# Editing a nanobody against a CBS domain-containing protein

Target, a CBS domain-containing protein: MADFVREVMTPGVVAVRPDASLVEAAQLMRSQDIGDVVVADGQQVVGVLTDRDITVRAVADGDDPAVVSAESVCTRDPVLLAPDDPVGAAVALMRTHAVRRLPVVEDGLPVGMVSLGDLAEAQDPDSALAQISRAEPADRDAR

Starting nanobody binder, numbered sequentially along the chain: EVQLVESGGGLVQAGGSLRLSCVASGITIKNSSMAWYRQPPGNERDWVATIRPTLTIYADSVKGRFTVSRDNAKNTLYLQMNSLEPEDTATYYCWDSKERIWGQGTLVTVSS

A model of the two together, with the target as the first chain:
């Protein structure tokens, strides 16, 4: 049974600079087969940008994704995990902040990402939540 | 040598209160992420609460009843446990994320 975030997280993170275009971010999401990227300025996480954010916050407004920047659309100041945070704390933070994914940061640098489905699978792969998460494209879930 | 030493456990009646201490030596706990865990008899260790410099997080089972705090001058982490229930009976451990170390634990027994 996993005790710590580092044991359940997806190691490595895909990040864009704050001034990257939404097209650049979306291309990276496609090539890496992921539904979100971290927006980071050096060693500082600025926000999280999801494919849903691009659709709902930019495309729906008729914005030009080739020009609009990642930082202007992202969710700023996200709640962050550390690799040695307990798995239970990750679950509690997701519930309290109504989010299904949290970036993992070590010494200011993004090092991974944790989803609620990944936590459920790691804790009890036979649970109803883990079975439901395996049926969803949970790695792309930005809702 | 880096050590965490828990104390303050004992026998207490249901509905009572107890305050646990975790004294750190060989490290400074200021600005560390630290946590309390508990291991009920015959069960796996469960997370209780985490304290980070700007955030405190509790397991649902203890929220509203337990409070974690630290005293930087005494290099000590505390767990104030109120409205104790028999289900809170466990060995309580503190943990430090910077050094990735556990204390030896202190036993809390809550009688009905």
């Amino acid at each position: 049974m996993a005790d710590f975030v580092r044991e359940v997280m997806t190691p490595g993170v895909v990040a864009v600079r704050p001034d990257a275009s939404l097209v650049e971010a979306a291309q990276l999401m496609r090539s890496q087969d992921i539904g979100d990227v971290v927006v980071a300025d050096g060693q500082q996480v600025v926000g999280v940008l999801t494919d849903r954010d691009i659709t709902v916050r930019a495309v729906a407004d008729g914005d030009d994704p080739a020009v609009v920047s990642a930082e202007s659309v992202c969710t700023r100041d996200p709640v962050l995990l550390a690799p040695d945070d307990p798995v239970g704390a990750a679950v509690a933070l997701m519930r309290t902040h109504a989010v299904r994914r949290l970036p993992v940061v070590e010494d200011g640098l993004p090092v991974g990402m944790v989803s609620l489905g990944d936590l459920a699978e790691a804790q009890d792969p036979d649970s109803a939540l883990a079975q439901i998460s395996r049926a969803e494209p949970a790695d792309r879930d930005a809702r | 040598e880096v050590q965490l030493v828990e104390s303050g456990g004992g026998l207490v009646q249901a509905g009572g209160s107890l305050r646990l201490s975790c004294v750190a030596s060989g490290i400074t706990i200021k600005n560390s992420s630290m946590a309390w865990y508990r291991q009920p008899p015959g069960n796996e260790r469960d997370w209780v609460a985490t304290i980070r410099p700007t955030l405190t997080i509790y397991a649902d089972s203890v929220k509203g009843r337990f409070t974690v705090s630290r005293d930087n001058a005494k290099n000590t982490l505390y767990l104030q446990m109120n409205s104790l229930e028999p289900e809170d009976t466990a060995t309580y451990y503190c943990w430090d994320s910077k050094e990735r170390i556990w204390g030896q634990g202190t036993l809390v027994t809550v009688s009905s």

All structures and effects here come from a predictive model rather than measurement, and real binding may differ.

## p.Ser97Lys

Binder Ser97, in CDR3, only grazes target Asp84. What happens with a positive side chain beside this acid?

Result: The edit is expected to hurt badly. The model cannot place the binder with confidence, so the starting design remains the running best. Lysine may be too long for this spot, whatever its charge.

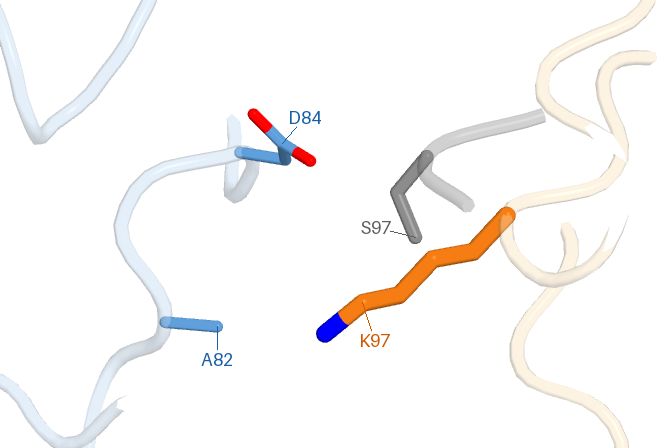
p.Ser97Lys near target Ala82 and Asp84, with the old side chain gray, the new one orange and target residues blue. Dashes in these pictures mark polar contacts in a single prediction; the text follows the consensus of the predictions, so the two can differ.

## p.Thr54Asp

Binder Thr54, in CDR2, has no lasting contact with the target. Does an acid here matter?

Result: The modelled interaction gets stronger, and this mutant becomes the running best. Asp54 makes no lasting contact either, so the contacts leave the gain unexplained.

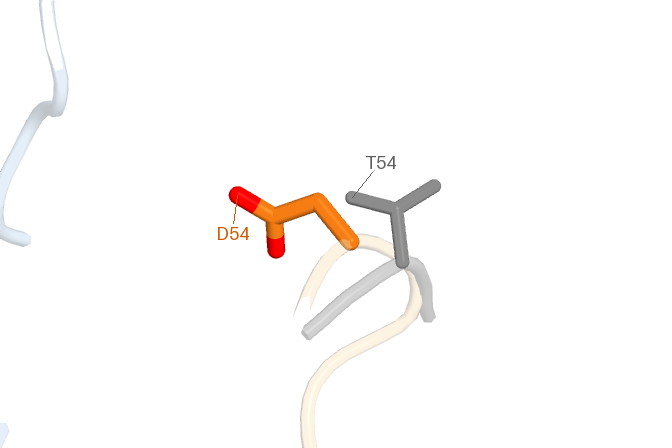
p.Thr54Asp, with no target residue close enough to draw.

## p.Ser33Lys

In CDR1, binder Ser33 brushes target Asp85. How does lysine fare in its place?

Result: A far weaker interaction is predicted, with no reliable binding pose. There may be room for only a short side chain against this target loop.

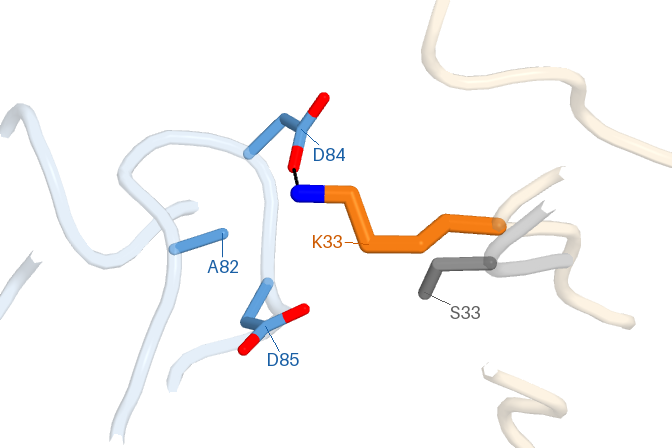
p.Ser33Lys beside target Ala82, Asp84 and Asp85.

## p.Ser97Lys, with Asp54 present

Binder Ser97 still only grazes target Asp84. Does lysine behave differently now that the binder carries Asp54?

Result: Again the edit is expected to hurt greatly, and no dependable pose emerges. The difficulty appears independent of the edit at binder position 54.

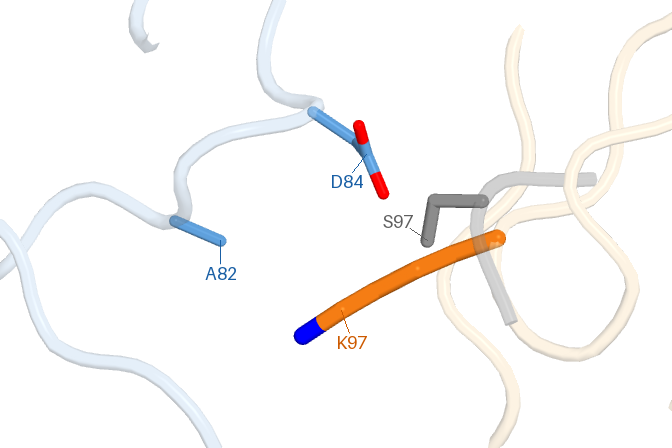
p.Ser97Lys beside target Ala82 and Asp84.

## p.Ile57Pro

Binder Ile57, in CDR2, rests against Leu93 on a target helix. What does a rigid proline ring do here?

Result: The modelled interaction is about unchanged, and the running best keeps isoleucine. Pro57 leans on target Ala89 instead, so one nonpolar contact probably makes up for another.

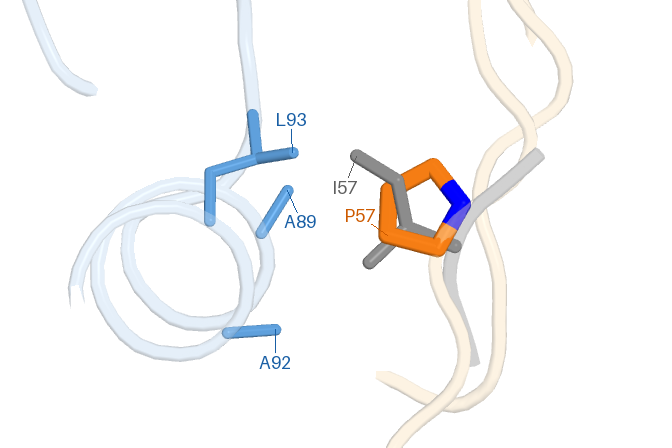
p.Ile57Pro with target Ala89, Ala92 and Leu93.

## p.Leu55Arg

Binder Leu55, also in CDR2, lies against the same target Leu93. How does a long, charged side chain compare?

Result: This edit is expected to hurt, so leucine stays. Arg55 hydrogen-bonds to target His97 but gives up the contact with Leu93. The polar bond apparently does not repay the lost hydrophobic packing.

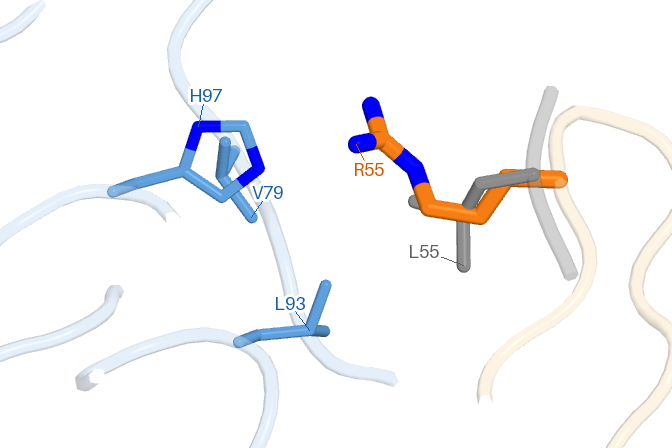
p.Leu55Arg with target Val79, Leu93 and His97.

## p.Arg52Ile

Binder Arg52, in CDR2, forms a salt bridge with target Asp85 and a hydrogen bond to the backbone of target Leu80. What follows from swapping it for a shorter, nonpolar residue?

Result: The modelled interaction gets much stronger, and this mutant is the new running best. Ile52 itself only skims target Leu80 and Leu93, but other binder residues gain contacts: Ser33 hydrogen-bonds to target Asp85, Thr50 meets target Ala89, and Leu55 reaches target Val79. Isoleucine probably suits the nonpolar surroundings and lets the surfaces settle closer together.

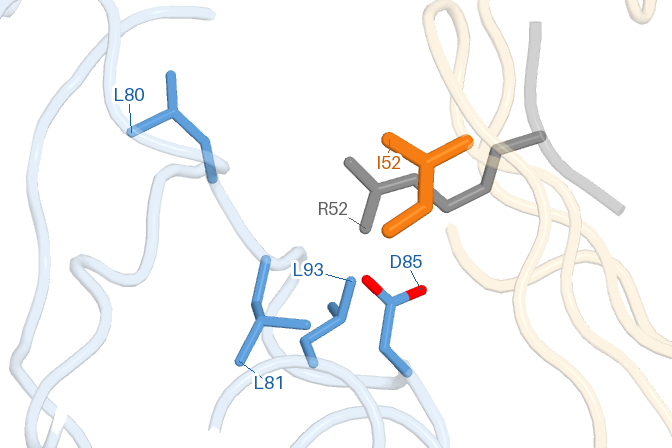
p.Arg52Ile with target Leu80, Leu81, Asp85 and Leu93.

## p.Lys98Arg

Binder Lys98, in CDR3, makes glancing contact with target Asp107. Does the kind of positive group matter?

Result: No real change is predicted, and lysine is retained. Arg98 has no consistent partner on the target, suggesting that this position is peripheral.

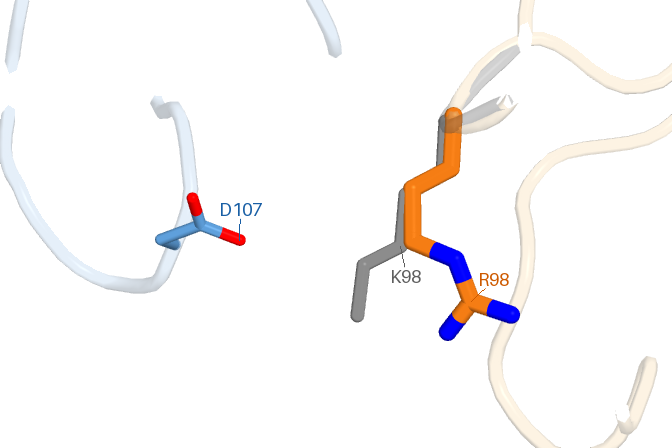
p.Lys98Arg near target Asp107.

## p.Trp95Arg

Binder Trp95, in CDR3, sits against target Phe4 and hydrogen-bonds to the backbone of target Asp84. Can arginine do this job?

Result: The modelled interaction gets far weaker. The new arginine still touches Phe4 and forms a salt bridge with Asp84, while binder Arg100 gains one with target Glu106. However, binder Trp47 leaves target Ala92, binder Leu55 leaves target Leu93, and binder Ser97 loses its bond to the Asp84 backbone. Tryptophan's broad ring may help seat the whole interface.

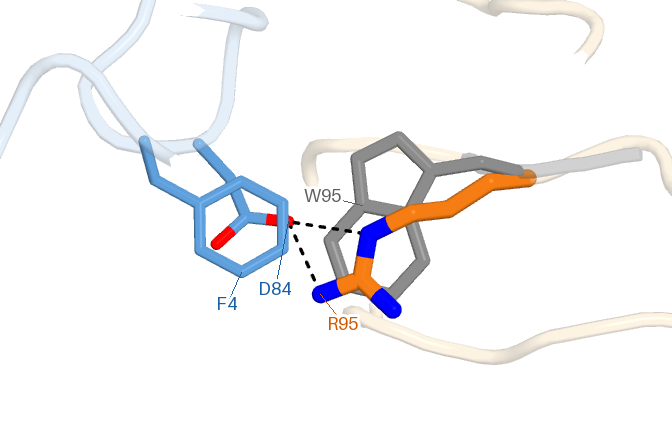
p.Trp95Arg with target Phe4 and Asp84.

## p.Ile52His

Binder Ile52 lightly touches target Leu80 and Leu93. What about a polar ring here, within reach of target Asp85?

Result: A large loss in binding is expected. His52 hydrogen-bonds to Asp85, but binder Ser33 loses its own bond to that residue. Framework contacts also disappear, between binder Tyr37 and target Pro86 and between binder Trp47 and target Ala92. As with arginine, engaging Asp85 from here seems to cost a closer fit elsewhere.

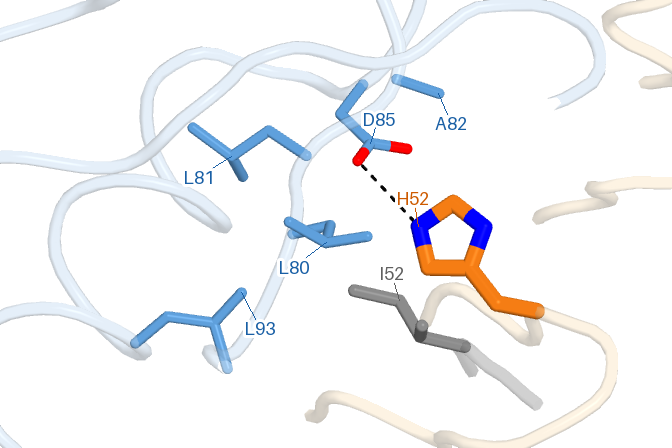
p.Ile52His with target Leu80, Leu81, Ala82, Asp85 and Leu93.

## p.Ile57Lys

In the running best, binder Ile57 now covers target Ala89, Ala92 and Leu93. How does lysine suit this helix face?

Result: The edit is expected to hurt severely, and the binder's placement becomes uncertain. Unlike proline, lysine brings a charge to a hydrophobic patch, which probably costs favorable contact with water.

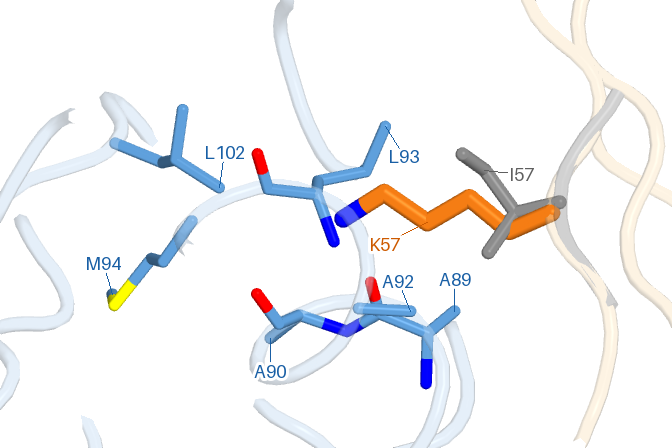
p.Ile57Lys, laid onto the earlier design's pose, with target Ala89, Ala90, Ala92, Leu93, Met94 and Leu102.

## p.Ile57Arg

Take binder Ile57 again, against target Ala89, Ala92 and Leu93. Is arginine's flat charged group a different matter?

Result: Here too the modelled interaction gets much weaker, without a trustworthy pose. Together, the mutants at this position suggest a preference for compact, nonpolar side chains.

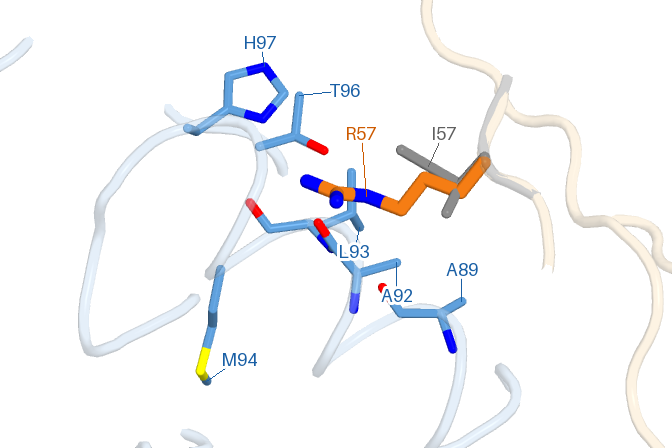
p.Ile57Arg, overlaid on the earlier design's pose, with target Ala89, Ala92, Leu93, Met94, Thr96 and His97.

## p.Ser97Tyr

Binder Ser97 now nestles against target Asp84 and Asp85, hydrogen-bonding to the backbone of the first and to the second. What if its hydroxyl sits on an aromatic ring?

Result: Predicted binding falls sharply, and the model settles on no convincing arrangement. Tyrosine probably crowds the loop and holds its hydroxyl too far out.

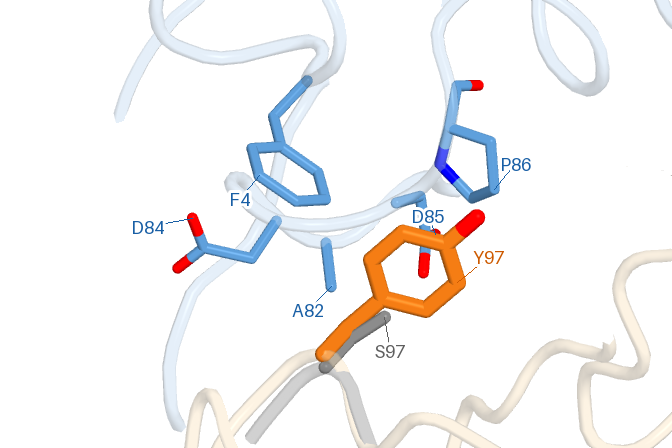
p.Ser97Tyr, laid onto the earlier design's pose, with target Phe4, Ala82, Asp84, Asp85 and Pro86.

## p.Trp95Asn

Binder Trp95 provides both packing against target Phe4 and a bond to the target Asp84 backbone. Is a small amide enough?

Result: Asparagine is expected to hurt a great deal, and no reliable pose is found. It can donate a hydrogen bond but, like arginine, lacks the large aromatic surface that seems to matter here.

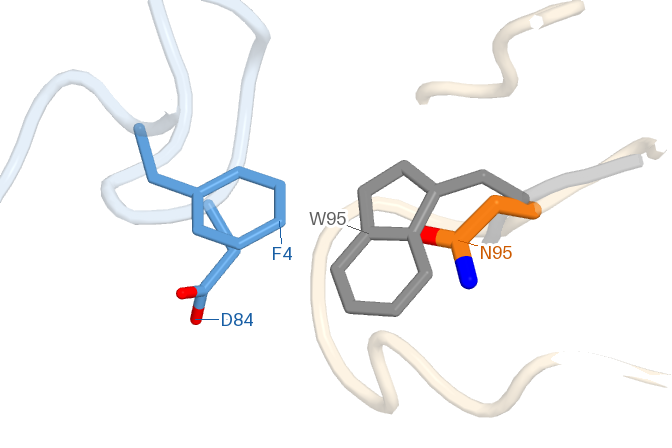
p.Trp95Asn, overlaid on the earlier design's pose, with target Phe4 and Asp84.

## p.Ser97Gly

Return to binder Ser97, hydrogen-bonded to target Asp84 and Asp85. What happens with no side chain at all?

Result: The modelled interaction weakens drastically, leaving the pose in doubt. Glycine cannot crowd anything, so the missing hydroxyl or a more flexible CDR3 is the likelier cause.

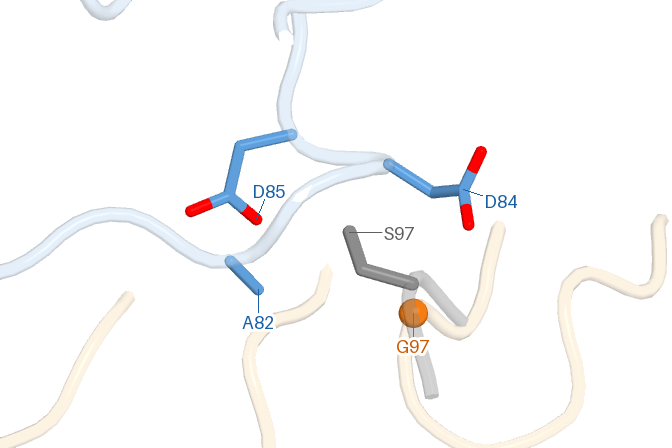
p.Ser97Gly, laid onto the earlier design's pose, with target Ala82, Asp84 and Asp85.

## p.Arg100Tyr

Binder Arg100, in CDR3, lies against target Asp84 and forms a salt bridge with it, but also sits near the like-charged target Arg6. How does an uncharged ring fare?

Result: This edit is expected to hurt heavily, and the binder has no well-defined position. The salt bridge probably outweighs any repulsion from Arg6, although the change in shape could also contribute.

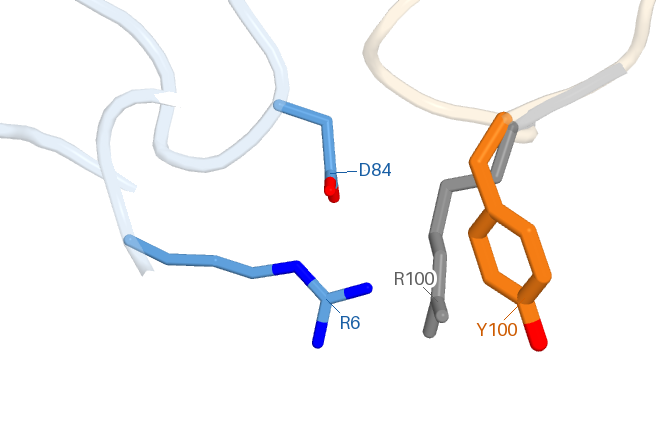
p.Arg100Tyr, overlaid on the earlier design's pose, with target Arg6 and Asp84.

## p.Ser97Ala

Binder Ser97 both touches and hydrogen-bonds to target Asp84 and Asp85. Can alanine, similar in size, stand in?

Result: Much weaker binding is predicted, again without a dependable pose. Alanine removes only the hydroxyl. Alongside lysine, tyrosine and glycine, this suggests that the site needs both small size and a well-placed hydrogen-bonding group.

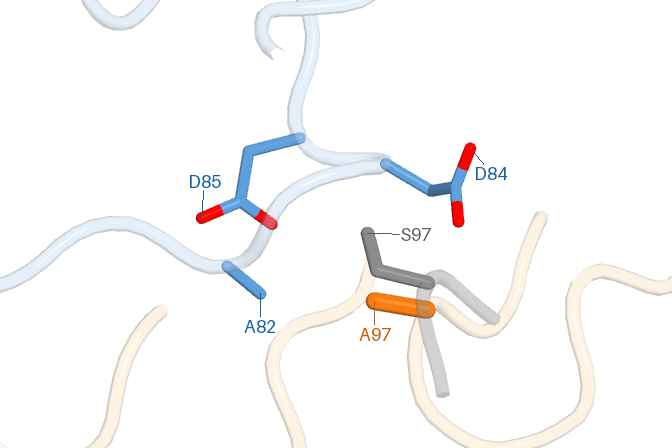
p.Ser97Ala, laid onto the earlier design's pose, with target Ala82, Asp84 and Asp85.

## p.Lys30Glu

Binder Lys30, in CDR1, makes no persistent contact with the target. Does reversing its charge matter?

Result: The modelled interaction gets far weaker, and the binder cannot be placed reliably. Direct contacts do not explain this, though longer-range repulsion from the acidic target is possible.

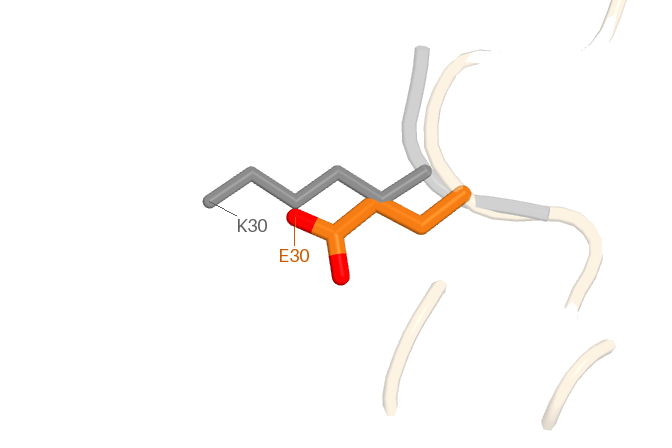
p.Lys30Glu, with no target residue near enough to draw.

## The overall best: p.Arg52Ile + p.Thr54Asp

The best design carries these edits alone. It is expected to bind much more strongly than the starting nanobody, and its predicted interface is moderately confident.

Final sequence: EVQLVESGGGLVQAGGSLRLSCVASGITIKNSSMAWYRQPPGNERDWVATIIPDLTIYADSVKGRFTVSRDNAKNTLYLQMNSLEPEDTATYYCWDSKERIWGQGTLVTVSS

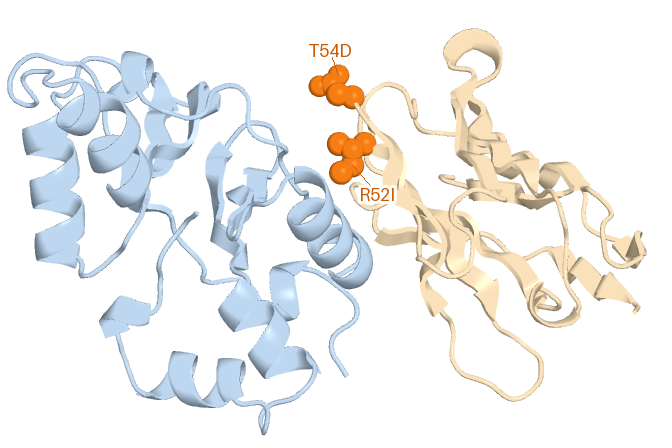
The whole final complex, with the target pale blue, the binder pale orange and side chains that differ from the start as orange spheres.

## What this target wants from a binder

The predictions favor nonpolar cover for target Pro86 and the neighboring helix face of Gly88, Ala89, Ala92 and Leu93. Binder Ala35, Tyr37, Trp47, Thr50, Leu55 and Ile57 supply it, and position 52 does best with isoleucine among the residues tried. Binder Asp60 adds a salt bridge to target Arg95, though it was never varied.

At the target's acidic Asp84 and Asp85, the model prefers short, precisely placed hydrogen-bonding groups, namely binder Ser33 and Ser97, with a salt bridge from binder Arg100. Binder Trp95 provides a large aromatic surface against target Phe4. Away from direct contact, binder Asp54 and Lys30 are favored for unclear reasons.

The predictions argue against positive side chains at binder positions 55 and 57, lysine at 33, polar residues at 52 that compete for target Asp85, and the tested replacements for Trp95, Ser97 and Arg100. In these models, a new salt bridge or hydrogen bond does not pay when it costs the surrounding packing.